Q: The target is the ribonuclease P protein component from a Hydrogenedentes bacterium.

Target sequence: MPGIFGFPKKYRLRKKKEFDYVFKNGKRISGRGLVCYWLEDESMGYKLGIVVPRKVGCAVVRNRIKRYIREYYRLHRPFFKKVGALIVVARPQVGEWTHREIDAELDSLLKQEGILDG

Starting nanobody: EVQLLESGGGLVQPGGSLRLSCAASGRTSSNYAMGWFRQAPGKGREFVATIDLDLDIEYYGDSVKGRFTISRDNSKNTAYLQMNSLRAEDTAVYYCAAGNVSSTSPSDVSAMDYWGQGTQVTVSS

A model of the two together, with the target as the first chain:
């Protein structure tokens, strides 16, 4: 059962056209190192896309950053006040960030947009 | 304050190509997106393309995807729109636009804080 051992596939943005749709129509919410695109859409349901460009670091670093973002989403998605798609894009400096720094910025951005209670 | 200087419009036959340029002057550090919207007579402004200057993410309207390419030159604060395979329905005034797109969509006309004077593109059969 893939969902029990990892990030459930039903919550993944997977296709390029899904990413394009959220990038085009979603709200851009900028932080110091993370930029979120949020598209409120009940028909789409809860979706997460993650973009960690090569400028962030080597594959090991990029995969670690993706893991931190997925873990944050898994733990906080049940408390979202809105239903929609979220894309999280990492700027290069995030390669040096700790798990705690990523969690703190995601908290700030999602509370700012009212996705989580502040 | 940002001023947008547009160039590159003109008359072209169907199937032809044009390249639009937009040079930003003044303070642009708070702008996250730059691009084009177009307006045909009697219609509202239609999203054409924008590029996120921070993330280098390109956004395209459905009617131009695959035919138009947006790019930029950071050293001169200039964006370019390469328009290929032009059709009569591409005839419009093309407006360069820039905005911070904070808490708005990069394809939303209301997200744009600065606008150029417009340049005419005419595709004539």
């Amino acid at each position: 059962m893939p969902g029990i051992f990892g990030f459930p596939k039903k919550y993944r943005l997977r296709k390029k056209k899904e990413f394009d749709y959220v990038f085009k129509n979603g709200k851009r919410i900028s932080g110091r190192g993370l930029v979120c695109y949020w598209l409120e859409d009940e028909s789409m349901g809860y979706k997460l896309g993650i973009v960690v460009p090569r400028k962030v670091g080597c594959a090991v670093v990029r995969n670690r950053i993706k893991r931190y973002i997925r873990e944050y989403y898994r733990l906080h998605r049940p408390f979202f006040k809105k239903v929609g798609a979220l894309i999280v894009v990492a700027r290069p400096q995030v390669g040096e960030w700790t798990h705690r720094e990523i969690d703190a910025e995601l908290d700030s951005l999602l509370k700012q947009e009212g996705i989580l209670d502040g | 304050e940002v001023q947008l200087l547009e160039s590159g419009g003109g008359l072209v036959q169907p199937g032809g190509s044009l390249r639009l340029s937009c040079a930003a002057s003044g303070r642009t550090s708070s702008n996250y997106a730059m691009g084009w919207f177009r307006q045909a007579p009697g219609k509202g402004r239609e999203f054409v393309a924008t590029i996120d200057l921070d993330l280098d993410i390109e956004y395209y309207g459905d009617s131009v995807k695959g035919r138009f390419t947006i790019s930029r030159d950071n050293s001169k604060n200039t964006a370019y729109l390469q328009m290929n395979s032009l059709r009569a329905e591409d005839t419009a005034v093309y407006y360069c636009a820039a905005g911070n797109v904070s808490s708005t969509s990069p394809s939303d006309v209301s997200a744009m804080d600065y606008w150029g004077q417009g340049t005419q593109v005419t595709v004539s059969s």

All structures and binding outcomes here are computed by a model rather than measured.

Numbering each chain sequentially, what does changing the binder's CDR3 residue Pro106 to Val do?

A: Predicted binding is essentially unchanged. Proline only grazes target Phe23, Lys24 and Gly26, so little is lost when valine makes no lasting contact, although binder Ser103 drops its backbone hydrogen bond with target Arg28. The starting design remains the running best.

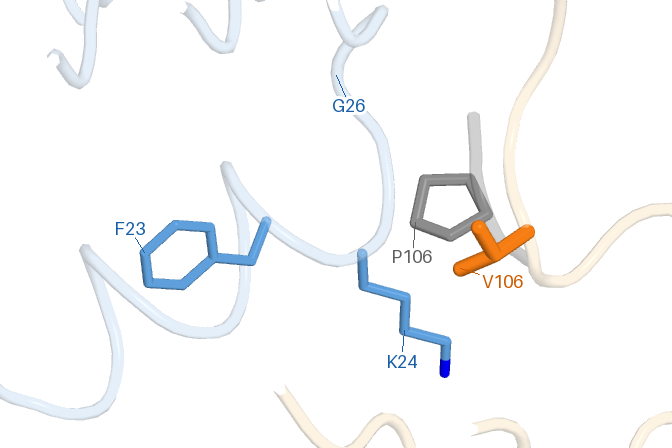
Pro106 to Val near target Phe23, Lys24 and Gly26, with the old side chain gray, the new one orange and target residues blue. The close-ups each come from a single predicted structure, whose polar contacts are dashed; the description keeps to bonds found in a majority of the models.

Q: What about Tyr59 to Asp, in CDR2?

A: Predicted affinity falls. Tyrosine rests against target Phe23 and Tyr37 and hydrogen-bonds to the latter. The mutant cannot be placed reliably, but a short, charged side chain probably suits this aromatic patch badly.

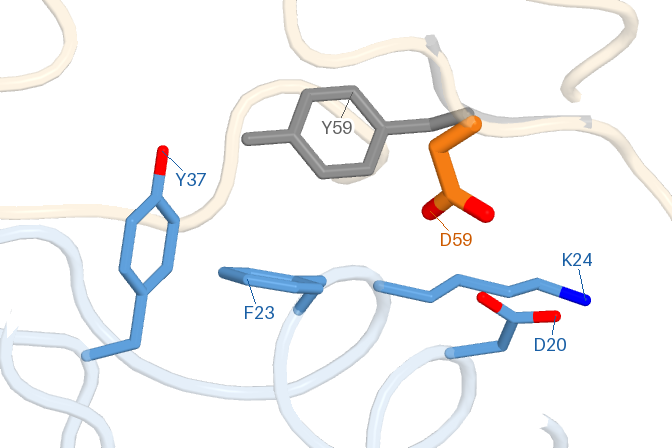
Tyr59 to Asp, overlaid on the earlier pose, with target Asp20, Phe23, Lys24 and Tyr37.

Q: And Ser105 to Ile, in CDR3?

A: This mutant is a better predicted binder and becomes the running best. Isoleucine gives up serine's hydrogen bond to the backbone of target Lys24 but still lies against target Asn25. Binder Asn31 gains hydrogen bonds to target Arg28 and Arg91, and binder Ser102 pairs backbones with target Ser30, so the benefit may be indirect.

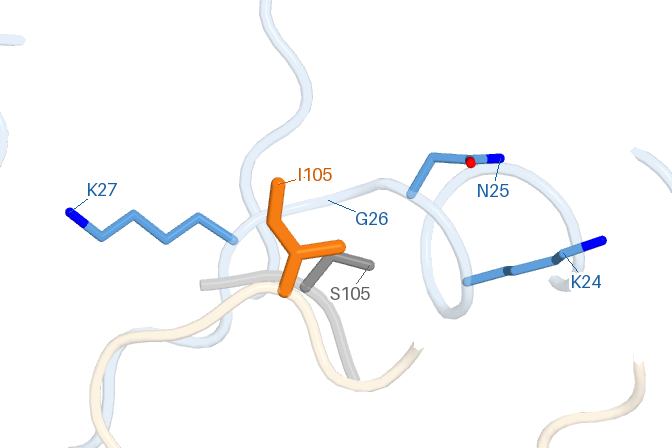
Ser105 to Ile beside target Lys24, Asn25, Gly26 and Lys27.

Q: What happens with Leu55 to Pro and Ile57 to Val, both in CDR2?

A: Predicted binding is much weaker, and the pose is uncertain. Leu55 normally covers target Val35, Tyr37 and Val89, while Ile57 meets target Phe23 and Tyr37. Smaller side chains could underfill this hydrophobic surface, and proline could distort the loop, but the two effects cannot be separated.

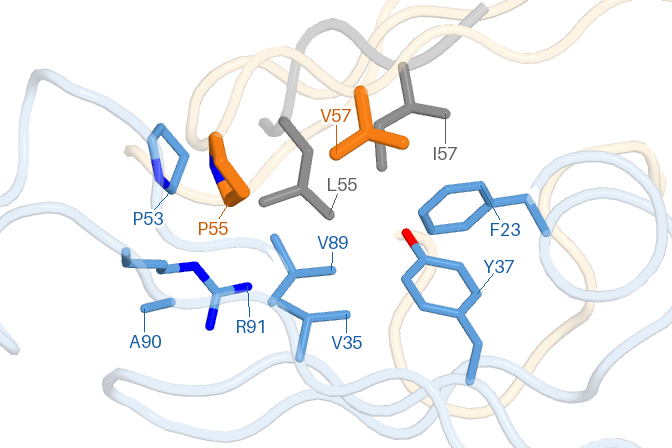
Leu55 to Pro and Ile57 to Val near target Phe23, Val35, Tyr37 and Val89.

Q: How does Ser103 to Val fare in CDR3?

A: Predicted affinity drops sharply, with no dependable pose. Serine only brushes target Lys27 and Arg28, so its contacts do not explain this. A branched side chain may disturb the loop's shape.

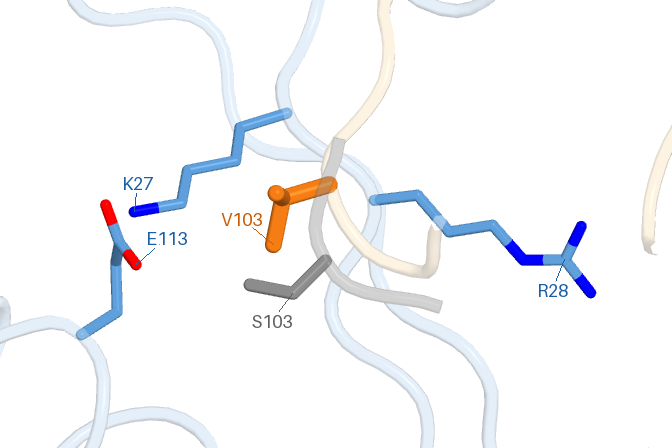
Ser103 to Val with target Lys27, Arg28 and Glu113.

Q: What does Pro106 to Val do with Ile105 present?

A: Predicted binding is improved, and Val106 joins the running best. Here proline leans on target Arg28, whereas valine just skims target Phe23 and Lys24, and binder Ile57 loses touch with target Tyr37. The contacts do not account for the gain, but the mutation's effect appears to depend on its neighbor.

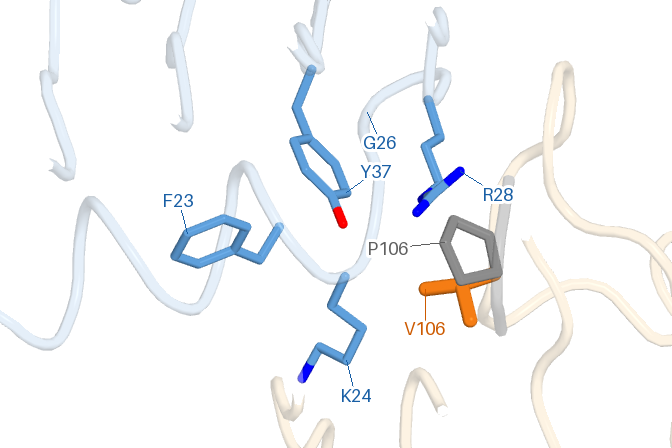
Pro106 to Val among target Phe23, Lys24, Gly26, Arg28 and Tyr37.

Q: What about Ser102 to Lys, in CDR3?

A: It is a far poorer predicted binder. Serine's backbone hydrogen bonds with target Ser30 give way to glancing contacts with target Arg28, Ile29 and Ser30, and binder Asn31 loses its bond to Arg28. A long, positive side chain may be unwelcome near that arginine.

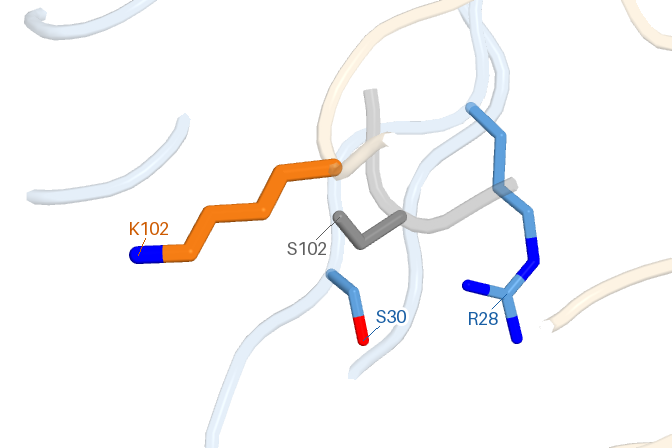
Ser102 to Lys beside target Arg28 and Ser30.

Q: And Ser102 to Lys together with Ile105 to Thr?

A: Predicted affinity decreases against the running best, though less than with lysine alone. Lys102 now keeps the backbone pairing with target Ser30, which may soften the loss. Threonine touches target Asn25 but lacks isoleucine's contact with target Lys27.

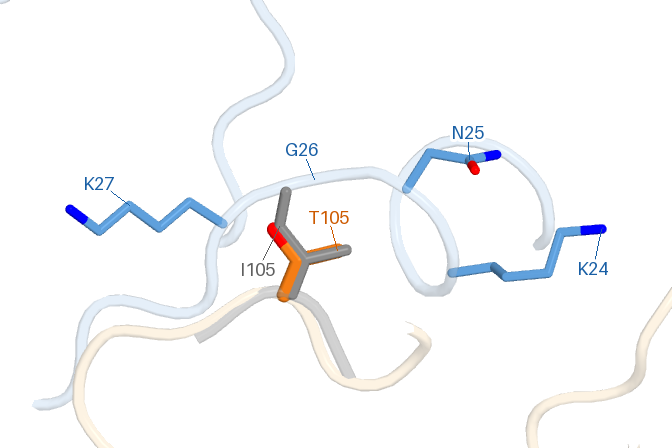
Ile105 to Thr with target Lys24, Asn25, Gly26 and Lys27.

Q: What comes of Ser107 to Asp, also in CDR3?

A: Predicted binding is greatly reduced, and no trustworthy pose emerges. Serine sits against target Lys24 and hydrogen-bonds to its backbone. Aspartate might seem a match for lysine, but it cannot donate a hydrogen bond as a hydroxyl can, which may be the problem.

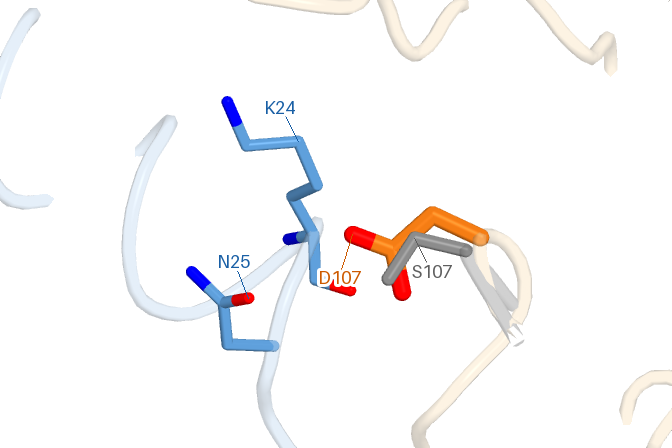
Ser107 to Asp, overlaid on the earlier pose, with target Lys24 and Asn25.

Q: How about Val106 to Asn?

A: Predicted affinity falls steeply, leaving the binder's placement unclear. Valine hardly reaches target Phe23 and Lys24, so lost contacts say little. Since proline and valine are both tolerated, the position may need a nonpolar residue.

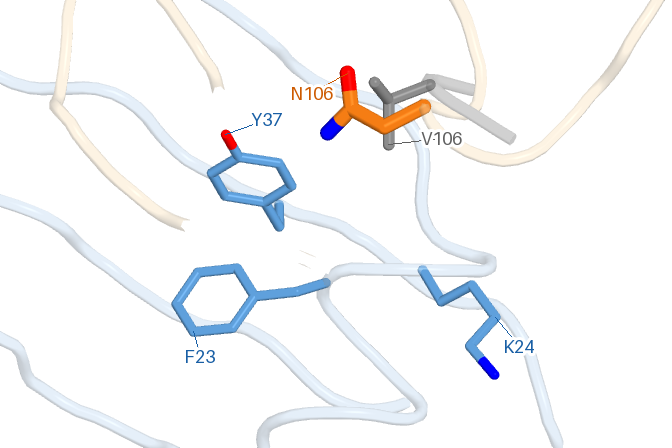
Val106 to Asn near target Phe23, Lys24 and Tyr37.

Q: What if Thr104 changes to Ile and Ile105 to Gln?

A: The mutant is a much poorer predicted binder, without a convincing pose. Thr104 pairs backbones with target Arg28, and Ile105 rests on target Asn25 and Lys27. Either mutation might unsettle this stretch of CDR3.

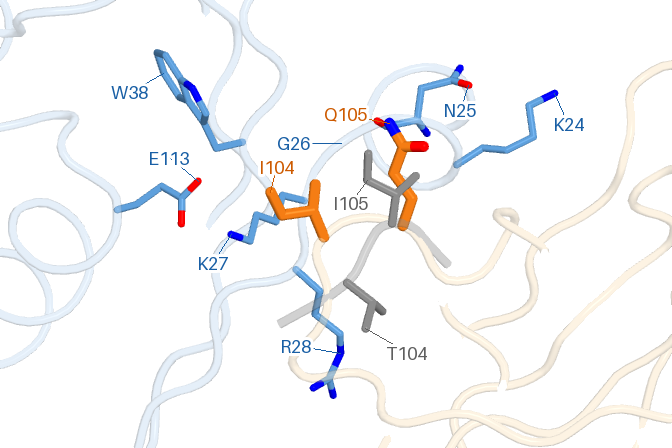
Thr104 to Ile and Ile105 to Gln, overlaid on the earlier pose, near target Asn25, Lys27 and Arg28.

Q: What about Tyr59 to His with Val101 to Phe, in CDR3?

A: Predicted binding is weaker. Histidine keeps contact with target Phe23 but not Tyr37, while phenylalanine lies on target Arg28 as valine does. Binder Leu55 also loses target Tyr37, and binder Ser102 its bonds to target Ser30. Binder Ser103 regains its bond with Arg28, apparently without making up the difference.

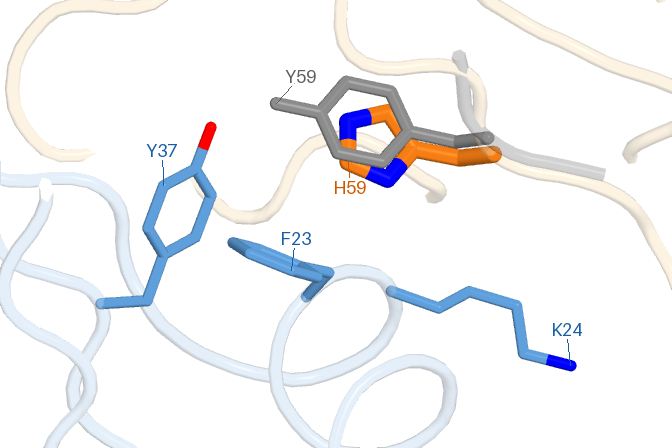
Tyr59 to His with target Phe23, Lys24 and Tyr37.

Q: And Asp52 to Leu, in CDR2, with Val101 to Glu?

A: Predicted affinity decreases greatly, and the pose is unresolved. Both original residues engage target Arg28, aspartate through a salt bridge and valine through packing. Leucine cannot form that bridge and glutamate adds charge at a nonpolar position, so either could be responsible.

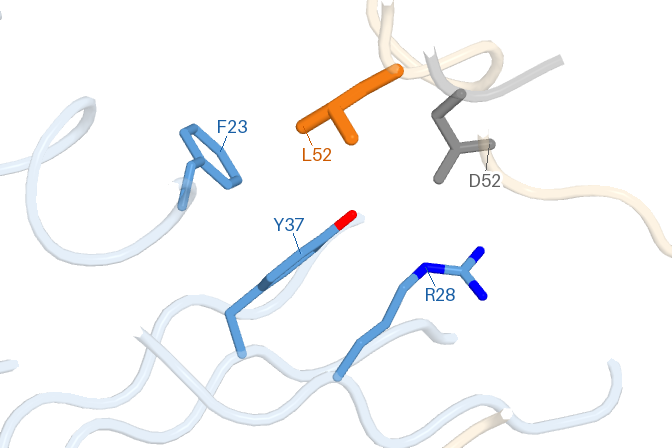
Asp52 to Leu near target Phe23, Arg28 and Tyr37.

Q: What do Asp54 to Glu and Ile57 to Trp do in CDR2?

A: Predicted binding is far weaker. Aspartate bridges target Arg28 and Arg91, but the longer glutamate holds only Arg91. Tryptophan still meets target Phe23, yet binder Leu55 loses target Tyr37 and binder Ser102 its bonds to target Ser30. The added bulk of either may shift the fit.

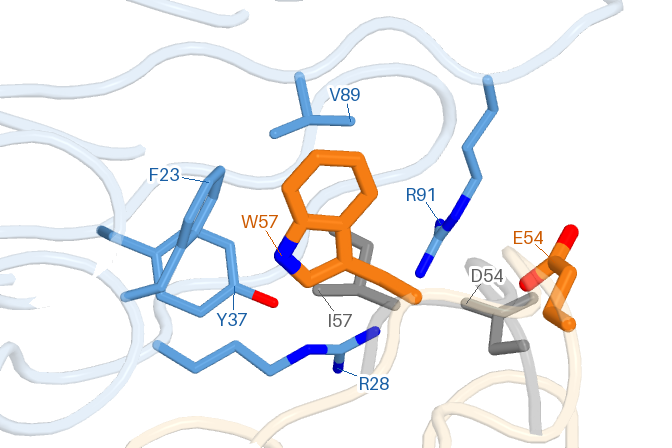
Asp54 to Glu and Ile57 to Trp with target Phe23, Arg28, Tyr37 and Arg91.

Q: What about Tyr59 to Leu with Ser102 to Asn?

A: Predicted affinity rises substantially, making this the running best. Leucine keeps target Phe23 and forgoes Tyr37, so tyrosine's hydrogen bond seems dispensable. Asparagine replaces serine's backbone bonds with a side-chain bond to the backbone of target Ser30 and rests against that residue. The backbones of binder Tyr60 and Ser103 gain bonds to target Lys24 and Arg28, respectively. Neither mutation can be credited alone.

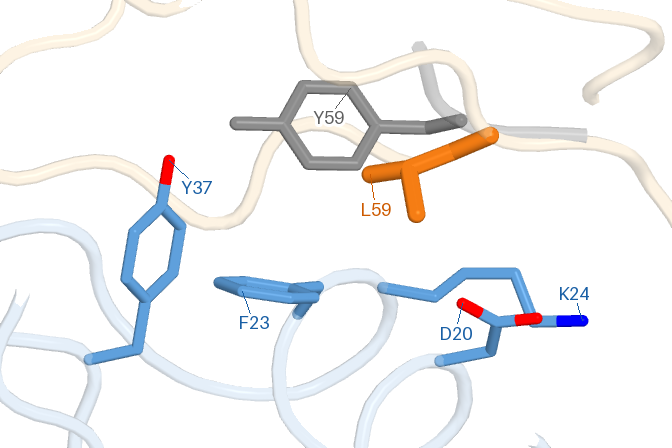
Tyr59 to Leu with target Asp20, Phe23, Lys24 and Tyr37.

Q: And Val101 to Asp?

A: Predicted binding is strongly reduced. Valine lies against target Arg28, but aspartate finds no stable partner despite its opposite charge. Binder Asn31 loses hydrogen bonds to target Arg28 and Ser30, which probably outweighs new packing by binder Tyr32, Asn102 and Val106.

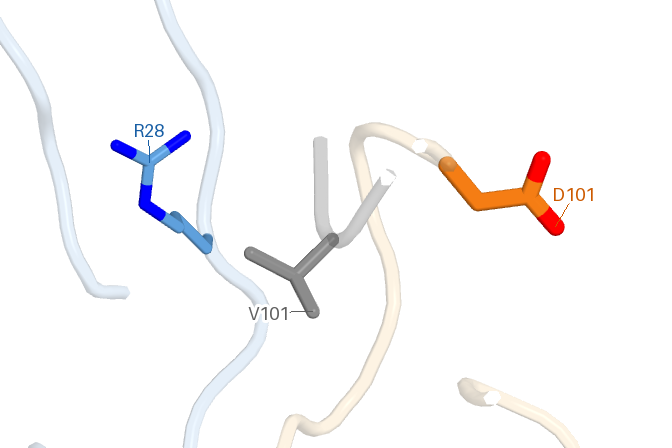
Val101 to Asp beside target Arg28.

Q: Which design is best overall?

A: The one combining Tyr59 to Leu, Ser102 to Asn, Ser105 to Ile and Pro106 to Val is a far better predicted binder than the start, with a confidently modelled interface.

Final sequence: EVQLLESGGGLVQPGGSLRLSCAASGRTSSNYAMGWFRQAPGKGREFVATIDLDLDIELYGDSVKGRFTISRDNSKNTAYLQMNSLRAEDTAVYYCAAGNVNSTIVSDVSAMDYWGQGTQVTVSS

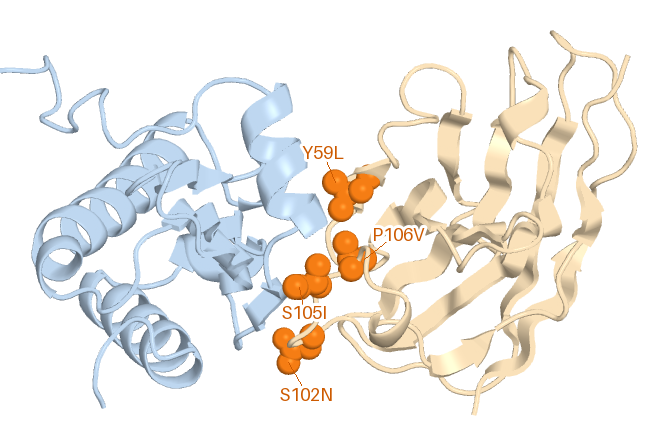
The whole final complex, with the target pale blue, the binder pale orange and the changed side chains as orange spheres.

Q: What does this target want from a binder?

A: The predictions favor surrounding target Arg28 with short acids at binder positions 52 and 54, nonpolar Val101, hydrogen bonds from Asn31, and the backbone of Ser103 and Thr104. They favor aliphatic side chains at binder positions 55, 57 and 59 over the patch formed by target Phe23, Val35, Tyr37 and Val89.

In CDR3, they favor a small, neutral residue at 102 bonding to target Ser30, nonpolar residues at 105 and 106, and serine at 107. The binder's framework contributes too, with Phe47 and Asp62 meeting target Lys24 and Lys65 bridging to target Asp20.

They argue against lysine at binder position 102, valine at 103 and asparagine at 106. Although the target's site is rich in positive charge, they also disfavor extra acids: aspartate at 59, 101 or 107 lowers predicted affinity.